# Walking a nanobody across the surface of MraZ

The patch of target covered here is a mixed one. Two helices and the strands and loops beside them form a surface with small alanine and glycine positions, a few exposed aromatic rings, and charges of both signs near its edges. It belongs to the transcriptional regulator MraZ, a conserved bacterial DNA-binding protein. The binder is a nanobody, a single antibody domain that reaches its target mainly through three loops, CDR1, CDR2 and CDR3.

No laboratory experiment stands behind what follows: the structures were modelled, and the effect of each edit was computed from the predicted interface. Whether any of these designs really binds is unknown.

Target, MraZ: MAFRGTFDYTLDAKNRLTVPAKFRASLSDGVVLAKRVAGCVAVWRPDDYDAYMQAALERFHPMSPEAEQLQRFFSANAHDTELDSAGRIMVPSFLLQHAALGKEVVVTGAGICLEVWDRGAWQEYNARLTDDVAAIQSRLGDAG

Starting nanobody: EVQLVESGGGLVQAGGSLRLSCVASGITLGLYSNAWYRQPPGNERDWVATITPYFTKYADSVKGRFTVSRDNAKNTLYLQMNSLEPEDTATYYCWDDLNDIWGQGTLVTVSS

Modelled complex:
């Protein structure tokens, strides 16, 4: 299932995030929370995260410096968890720091995973995203 | 050798300005989040500001006075601190998210 949509949420006092109801079945067998380059927290199905990591590693010799660094990144920057009975996940402190999450957050689909953004950070990023996409589409049209 | 080295701290009068620098070696800044933290004397380390490729965010106590920036060509993180107050007195540390490493800290003392 592709993850699509945008949802406004608030973290509770224990930094737990309610997962949108439409995605809970997809995450019923476990959850991987991980860093994203854009400065948000990714929410993955475990098998999809493993496949994503393996695809990134396959292009390097397993003993190469590049493979070692990527494996460290994917392993050290991920947190295995599961939904509680209320459909919530606790966000660990290293991911709160990574994404600079305050209490007000946005959960958005990114196709292969969900992303959790600080709401102010999302507003800033999303205002620029339309411009970035338009520029990318223009370059593809020019090349093509 | 992998390290972060802060500089630019010192003694300044209230209302003054300082610019802190954090130079990275052995790693590349700018791929993920970088941040400044500070530890006031006798207190816990507090978050100050975060910069990512797409946004900046500041603690309420420093908004409008401090600016975080990053020069990827120089592999350097900066903190411009204006309108300094005695409450800004602390050791300031830079942090690299990707590698989870900290600098040694640089002391800022703001006198009244």
């Amino acid at each position: 299932m592709a993850f699509r949509g945008t949802f406004d949420y608030t973290l509770d006092a224990k930094n737990r995030l309610t997962v949108p109801a439409k995605f809970r079945a997809s995450l019923s067998d476990g959850v991987v929370l991980a860093k994203r380059v854009a400065g948000c927290v990714a929410v993955w199905r475990p098998d999809d995260y493993d496949a994503y990591m393996q695809a990134a590693l396959e292009r390097f010799h397993p003993m190469s410096p590049e493979a070692e660094q990527l494996q460290r990144f994917f392993s050290a920057n991920a947190h295995d968890t599961e939904l509680d009975s209320a459909g919530r996940i606790m966000v660990p402190s290293f991911l709160l720091q990574h994404a600079a999450l305050g209490k007000e957050v946005v959960v958005t689909g990114a196709g292969i995973c969900l992303e959790v953004w600080d709401r102010g950070a999302w507003q800033e990023y999303n205002a620029r995203l339309t411009d970035d996409v338009a520029a990318i589409q223009s370059r593809l049209g020019d090349a093509g | 050798e992998v390290q972060l080295v802060e500089s630019g701290g010192g003694l300044v009068q209230a209302g003054g300005s300082l610019r802190l620098s954090c130079v990275a070696s052995g790693i590349t800044l700018g791929l993920y989040s970088n941040a400044w933290y500070r530890q006031p004397p006798g207190n816990e380390r507090d978050w100050v500001a975060t910069i990512t490729p797409y946004f900046t965010k500041y603690a309420d106590s420093v908004k409008g006075r401090f600016t975080v920036s990053r020069d990827n060509a120089k592999n350097t993180l900066y903190l411009q601190m204006n309108s300094l107050e005695p409450e800004d007195t602390a050791t300031y540390y830079c942090w690299d998210d990707l590698n989870d490493i900290w600098g040694q800290g640089t002391l800022v003392t703001v006198s009244s």

Residues are numbered sequentially along each chain, not by an antibody scheme. In the starting model, CDR1 placed the binder's Tyr32 against the target's Lys35, Val37, Phe73 and His98. CDR2 covered the middle and far side: Phe55 lay on Gly39, Trp117, Ala121 and Glu124, Tyr54 on Ala38 and Tyr125, and Lys57 reached Asp118. CDR3 brought Asp97 to Lys35 and His98, and Trp95 to Gln97.

Each step below tested one edit on the template, meaning the best design so far. An edit predicted to improve binding was carried forward into the template; any other was dropped.

## Step 1: p.Leu31Ala

For the p.Leu31Ala variant, predicted affinity for the target stayed level with the template, which was kept. Leu31 sits in CDR1 at the rim of the interface, where it only grazed the target's Val37. Ala31 made the same marginal contact. The likely reason is that a side chain doing so little had little to lose when shortened.

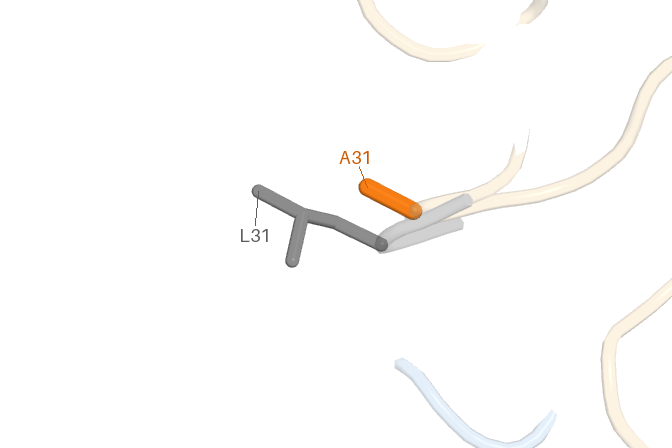
Close-up of p.Leu31Ala, with the old side chain gray and the new one orange; target residues are blue in these views, but none is close enough to be drawn here. The close-ups each come from a single predicted structure, whose polar contacts are dashed; the text follows the consensus of the predictions, so the two can differ.

## Step 2: p.Phe55Leu

With p.Phe55Leu introduced, what we saw was much looser predicted binding, and the template stood. Phe55, in CDR2, spread its ring over the target's Gly39, Trp117, Ala121 and Glu124. The model did not settle on a placement for Leu55, so its new contacts cannot be read. Leucine is greasy too, which suggests that nonpolar character alone was not enough and that the flat aromatic ring mattered.

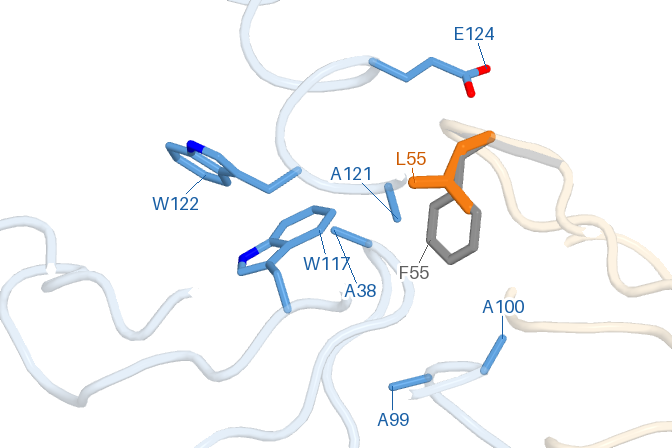
Close-up of p.Phe55Leu, the variant laid onto the earlier design's pose, with target residues including Ala99, Ala100, Trp117, Ala121 and Glu124.

## Step 3: p.Phe55Thr

The comment attached to p.Phe55Thr: it seems, by prediction, to hurt binding badly. The template was unchanged. The contacts at stake were the same four, and again the modelled position of the variant was too uncertain to interpret. Threonine is small and partly polar, so it probably could not replace the broad nonpolar surface that Phe55 offered.

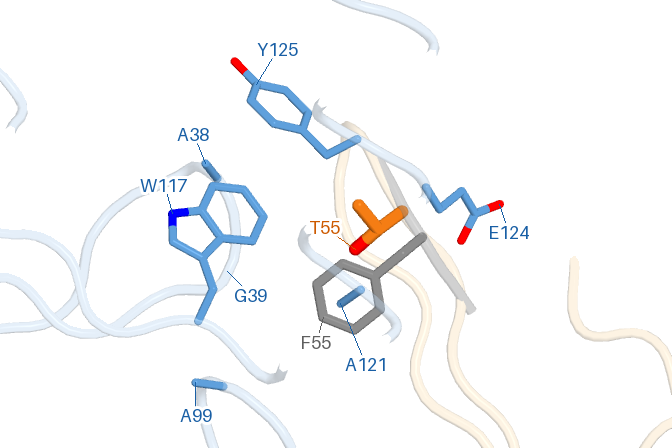
Close-up of p.Phe55Thr, with target residues including Ala38, Gly39, Trp117, Ala121 and Tyr125.

## Step 4: p.Phe55Trp

Predicted outcome for p.Phe55Trp: a gain of affinity. The edit was carried forward, so Trp55 joined the template. The new side chain kept its contact with the target's Gly39, Ala121 and Glu124, gave up Trp117, and added Ala99 and Ala100. It also formed a hydrogen bond to the backbone of Ala38. Nearby, the binder's Lys57 no longer touched Ala100 with its side-chain surface. A plausible reading is that the larger aromatic side chain covered more of this alanine-rich area while its ring nitrogen allowed a polar contact that phenylalanine cannot make.

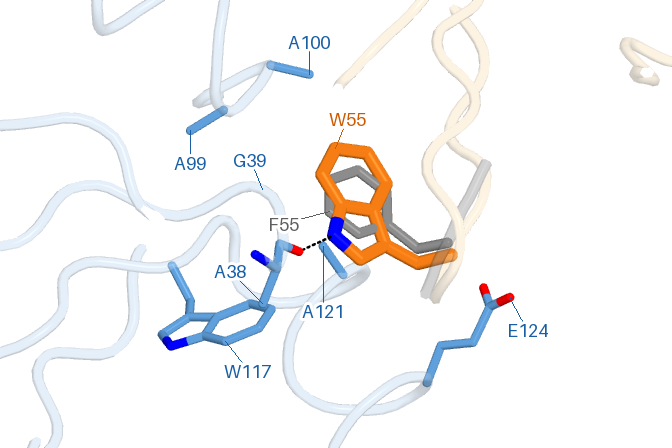
Close-up of p.Phe55Trp, with target residues including Ala38, Gly39, Ala99, Ala100, Ala121 and Glu124.

## Step 5: p.Lys57Thr

For the p.Lys57Thr variant, predicted affinity relative to the template fell sharply, and the edit was dropped. Lys57, near the end of CDR2, formed a salt bridge with the target's Asp118, lay along that residue, and hydrogen-bonded to the backbone of Ala100. No dependable placement emerged for Thr57. Threonine carries no charge, so the loss of the attraction to Asp118 is the simplest explanation.

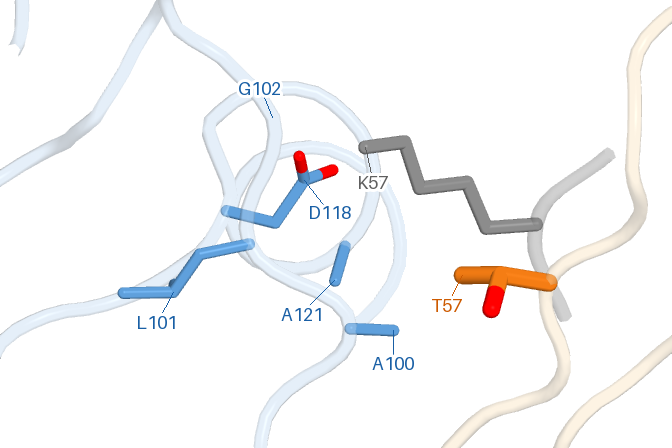
Close-up of p.Lys57Thr, with target residues including Ala100, Leu101, Gly102, Asp118 and Ala121.

## Step 6: p.Asp97Arg

With p.Asp97Arg introduced, what we saw was far looser predicted binding; the template remained as it was. Asp97 is in CDR3. Its side chain made a salt bridge with the target's Lys35 and a hydrogen bond to His98, while its backbone also hydrogen-bonded to Lys35. The variant's pose was unreliable. Arginine reverses the charge, so an attraction to Lys35 was probably exchanged for a repulsion.

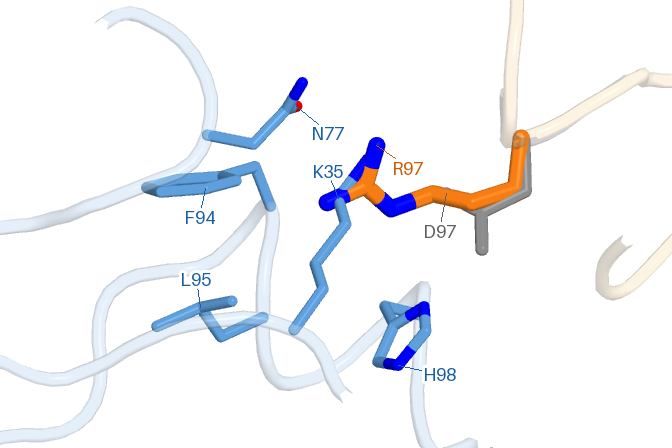
Close-up of p.Asp97Arg, the variant laid onto the earlier design's pose, with target residues including Lys35, Phe94, Leu95 and His98.

## Step 7: p.Trp55Val

The comment attached to p.Trp55Val: it seems, by prediction, to hurt binding severely. Trp55 therefore stayed in the template. It had covered the target's Gly39, Ala99, Ala100, Ala121 and Glu124 and bonded to the backbone of Ala38. Val55 could not be placed with confidence. Like the leucine of step 2, valine is nonpolar but has no ring, and the shared result again points to a need for a large aromatic group.

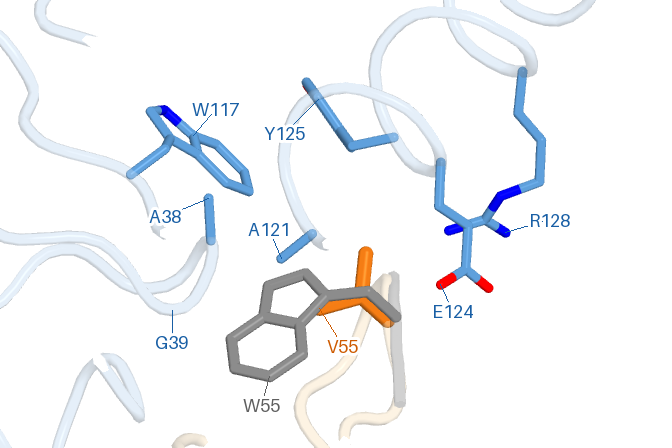
Close-up of p.Trp55Val, with target residues including Ala38, Gly39, Trp117, Ala121, Glu124 and Tyr125.

## Step 8: p.Ser33Asn

Predicted outcome for p.Ser33Asn: a loss of affinity. The template kept Ser33, a CDR1 residue whose side chain hydrogen-bonded to the backbone of the target's His98. Asn33 preserved that bond and added another to the His98 side chain. On contacts alone one might have expected an improvement, so they do not explain the result. The step is a useful reminder that an extra modelled hydrogen bond need not bring better predicted binding.

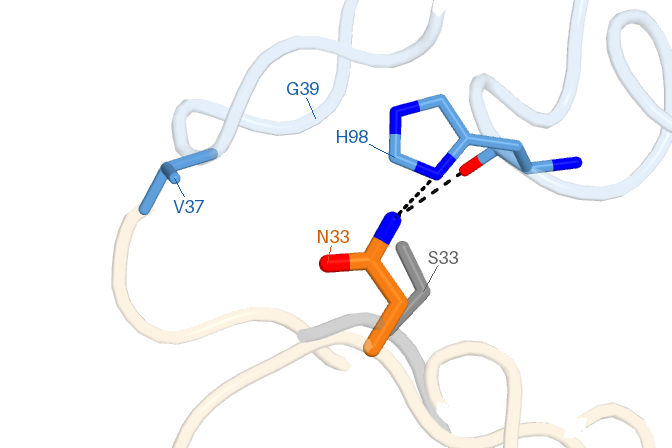
Close-up of p.Ser33Asn, with target residues Val37, Gly39 and His98.

## Step 9: p.Ser33Pro

For the p.Ser33Pro variant, predicted affinity relative to the template rose. The edit was carried forward, giving a template with both Pro33 and Trp55. The side-chain hydrogen bond to the backbone of His98 disappeared, and Pro33 instead rested against His98 itself. Set beside the asparagine result, this suggests that a nonpolar surface suited His98 better than further polar contact did.

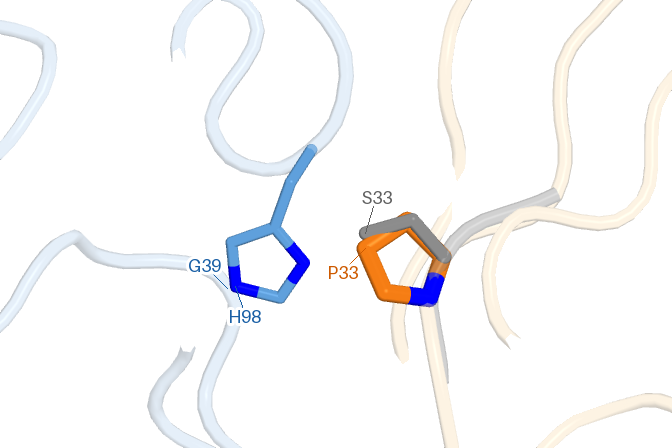
Close-up of p.Ser33Pro, with target residues Gly39 and His98.

## Step 10: p.Trp95His

With p.Trp95His introduced, what we saw was looser predicted binding, and the template was retained. Trp95, in CDR3, lay against the target's Gln97; His95 held no lasting contact with the target. Two neighbours lost ground as well: the binder's Tyr32 no longer touched Lys35, and Thr50 came away from Ala100. Histidine is aromatic but smaller and more polar, so it probably offered too little nonpolar surface here.

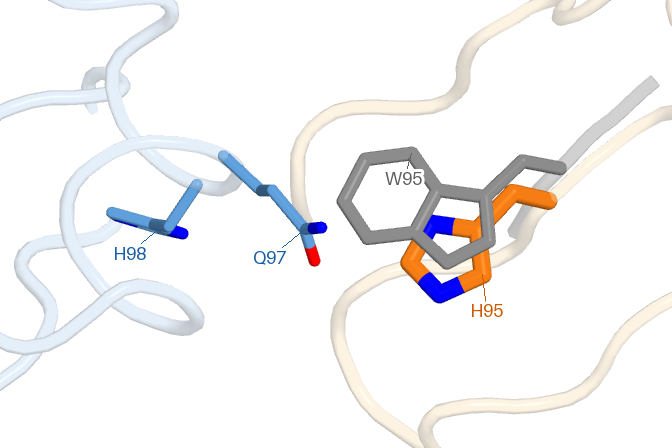
Close-up of p.Trp95His, with target residues Gln97 and His98.

## Step 11: p.Tyr54Ile

The comment attached to p.Tyr54Ile: it seems, by prediction, to hurt binding greatly. The template kept Tyr54. This CDR2 residue touched the target's Ala38 and Tyr125, and its backbone hydrogen-bonded to Arg128. Ile54 held all of these and even gained Trp117, although the neighbouring Pro53 lost its own backbone hydrogen bond to Arg128. That one loss hardly accounts for so large a drop. Isoleucine lacks tyrosine's ring and hydroxyl, but the contacts do not show which mattered.

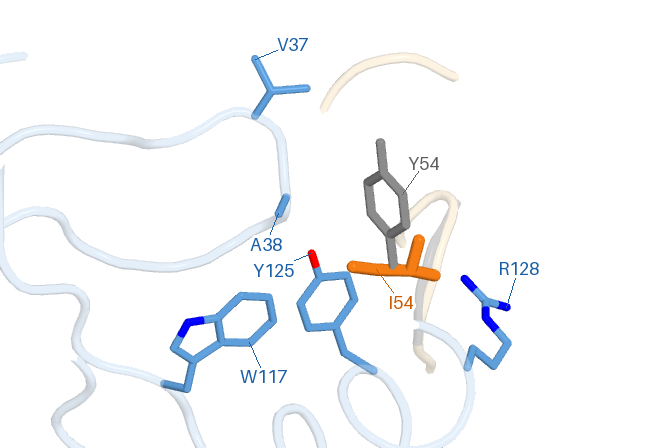
Close-up of p.Tyr54Ile, with target residues Val37, Ala38, Trp117, Tyr125 and Arg128.

## Step 12: p.Tyr32Phe

Predicted outcome for p.Tyr32Phe: no change in affinity. The template was left alone. In CDR1, Tyr32 lay against the target's Lys35, Val37, Phe73 and His98, and Phe32 touched the same four residues. The two side chains differ only by a hydroxyl group, which made no hydrogen bond to the target in the model and was probably dispensable.

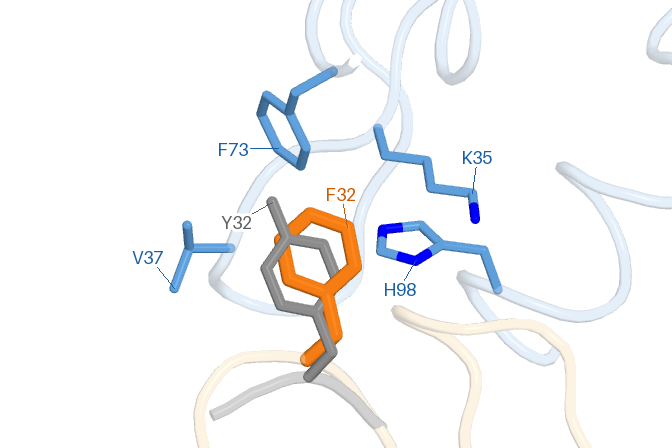
Close-up of p.Tyr32Phe, with target residues Lys35, Val37, Phe73 and His98.

## Step 13: p.Lys57Thr, repeated

The edit from step 5 was tested again, now with Pro33 present. For this p.Lys57Thr variant, predicted affinity relative to the template again fell steeply, and Lys57 stayed. This time the model gave a readable placement: Thr57 touched the target's Ala121, but the links to Asp118 and to the backbone of Ala100 were gone, and the binder's Trp55 lost Ala99. This fits the earlier inference that an uncharged residue cannot replace the attraction to Asp118.

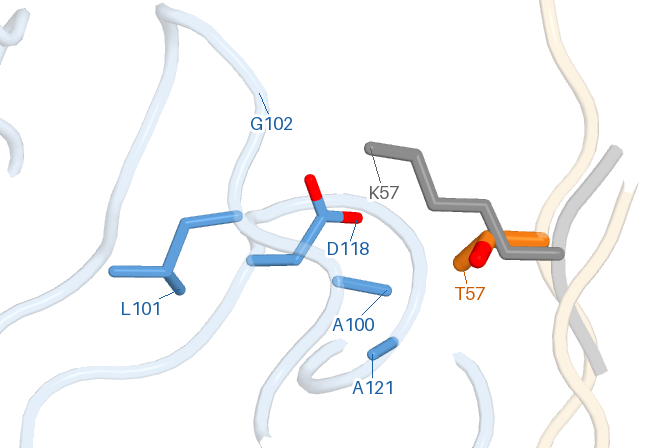
Close-up of p.Lys57Thr on the Pro33 template, with target residues including Ala100, Leu101, Gly102, Asp118 and Ala121.

## Step 14: p.Asn99His

With p.Asn99His introduced, what we saw was steady predicted binding, and the template did not change. Asn99 lies in CDR3 but had no stable contact with the target, and neither did His99. A side chain that stays clear of the target probably has little direct influence on the interface.

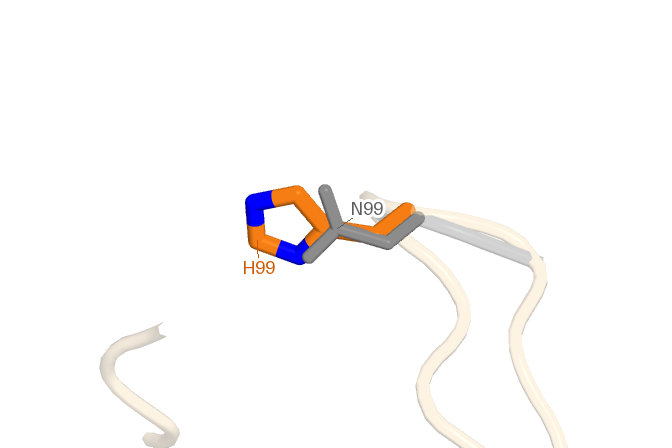
Close-up of p.Asn99His, with no target residue close enough to be drawn.

## Step 15: p.Asp97Tyr

The comment attached to p.Asp97Tyr: it seems, by prediction, to hurt binding very badly. The template kept Asp97, with its salt bridge to the target's Lys35 and its hydrogen bond to His98. Tyr97 had no trustworthy placement. Tyrosine is neutral at ordinary pH, so this edit removed the negative charge without reversing it. Together with step 6, that suggests the negative charge itself was needed opposite Lys35.

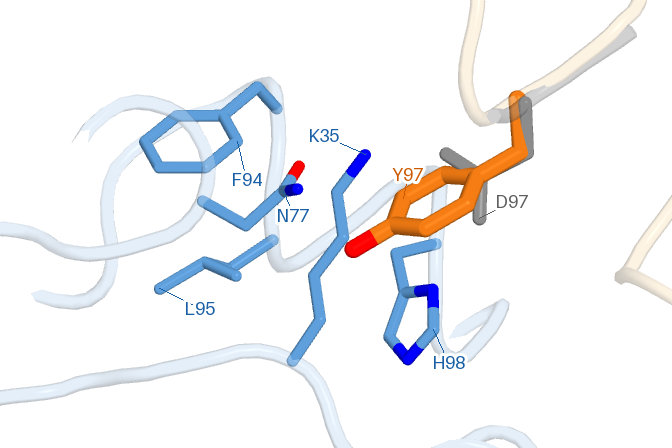
Close-up of p.Asp97Tyr, the variant laid onto the earlier design's pose, with target residues including Lys35, Phe94, Leu95 and His98.

## The final design

The best design overall was the template from step 9, which carries p.Phe55Trp and p.Ser33Pro. Its predicted binding was far better than that of the starting nanobody, although the modelled interface is only moderately confident.

Final nanobody: EVQLVESGGGLVQAGGSLRLSCVASGITLGLYPNAWYRQPPGNERDWVATITPYWTKYADSVKGRFTVSRDNAKNTLYLQMNSLEPEDTATYYCWDDLNDIWGQGTLVTVSS

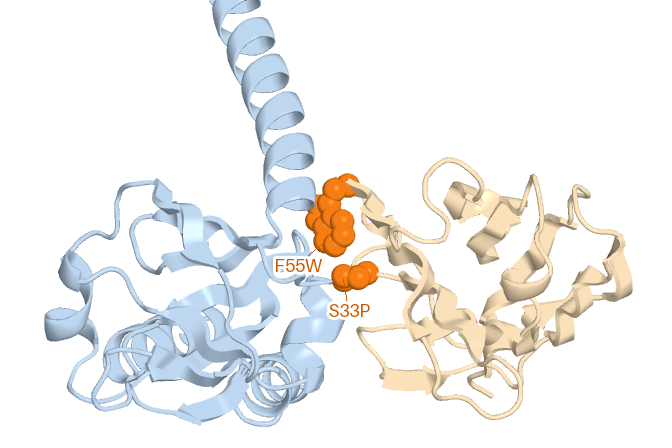
The whole final complex, with the target pale blue, the binder pale orange, and the side chains that differ from the start shown as orange spheres.

## What this target wants from a binder

The predictions favor a large aromatic side chain at binder position 55, over the target's Gly39, Ala121 and Glu124. Tryptophan came out ahead of phenylalanine, while leucine, valine and threonine all brought large predicted losses. Small or ringless side chains are best avoided there.

Charge matters on both sides of the patch. Position 97 favors aspartate opposite the target's Lys35, since both a positive and a neutral replacement fared far worse. Position 57 favors lysine opposite Asp118; threonine failed on two templates, but arginine was never tried.

At position 33, beside His98, proline was preferred to serine, and serine to asparagine. All of those comparisons were made with Trp55 in place. Position 95 favors tryptophan over histidine, and position 54 favors tyrosine over isoleucine, though the reason at 54 remains unclear.

Position 32 can lose its hydroxyl without predicted cost. Its ring may still matter, because no ringless residue was tested. Positions 31 and 99 each tolerated the one edit tried, so they look like poor places to seek large gains.

The broader lesson is to protect the paired charges, fill the alanine-rich area with a broad aromatic group, and be wary of judging an edit by its number of hydrogen bonds. These are preferences of a model, and only experiments could show whether they hold.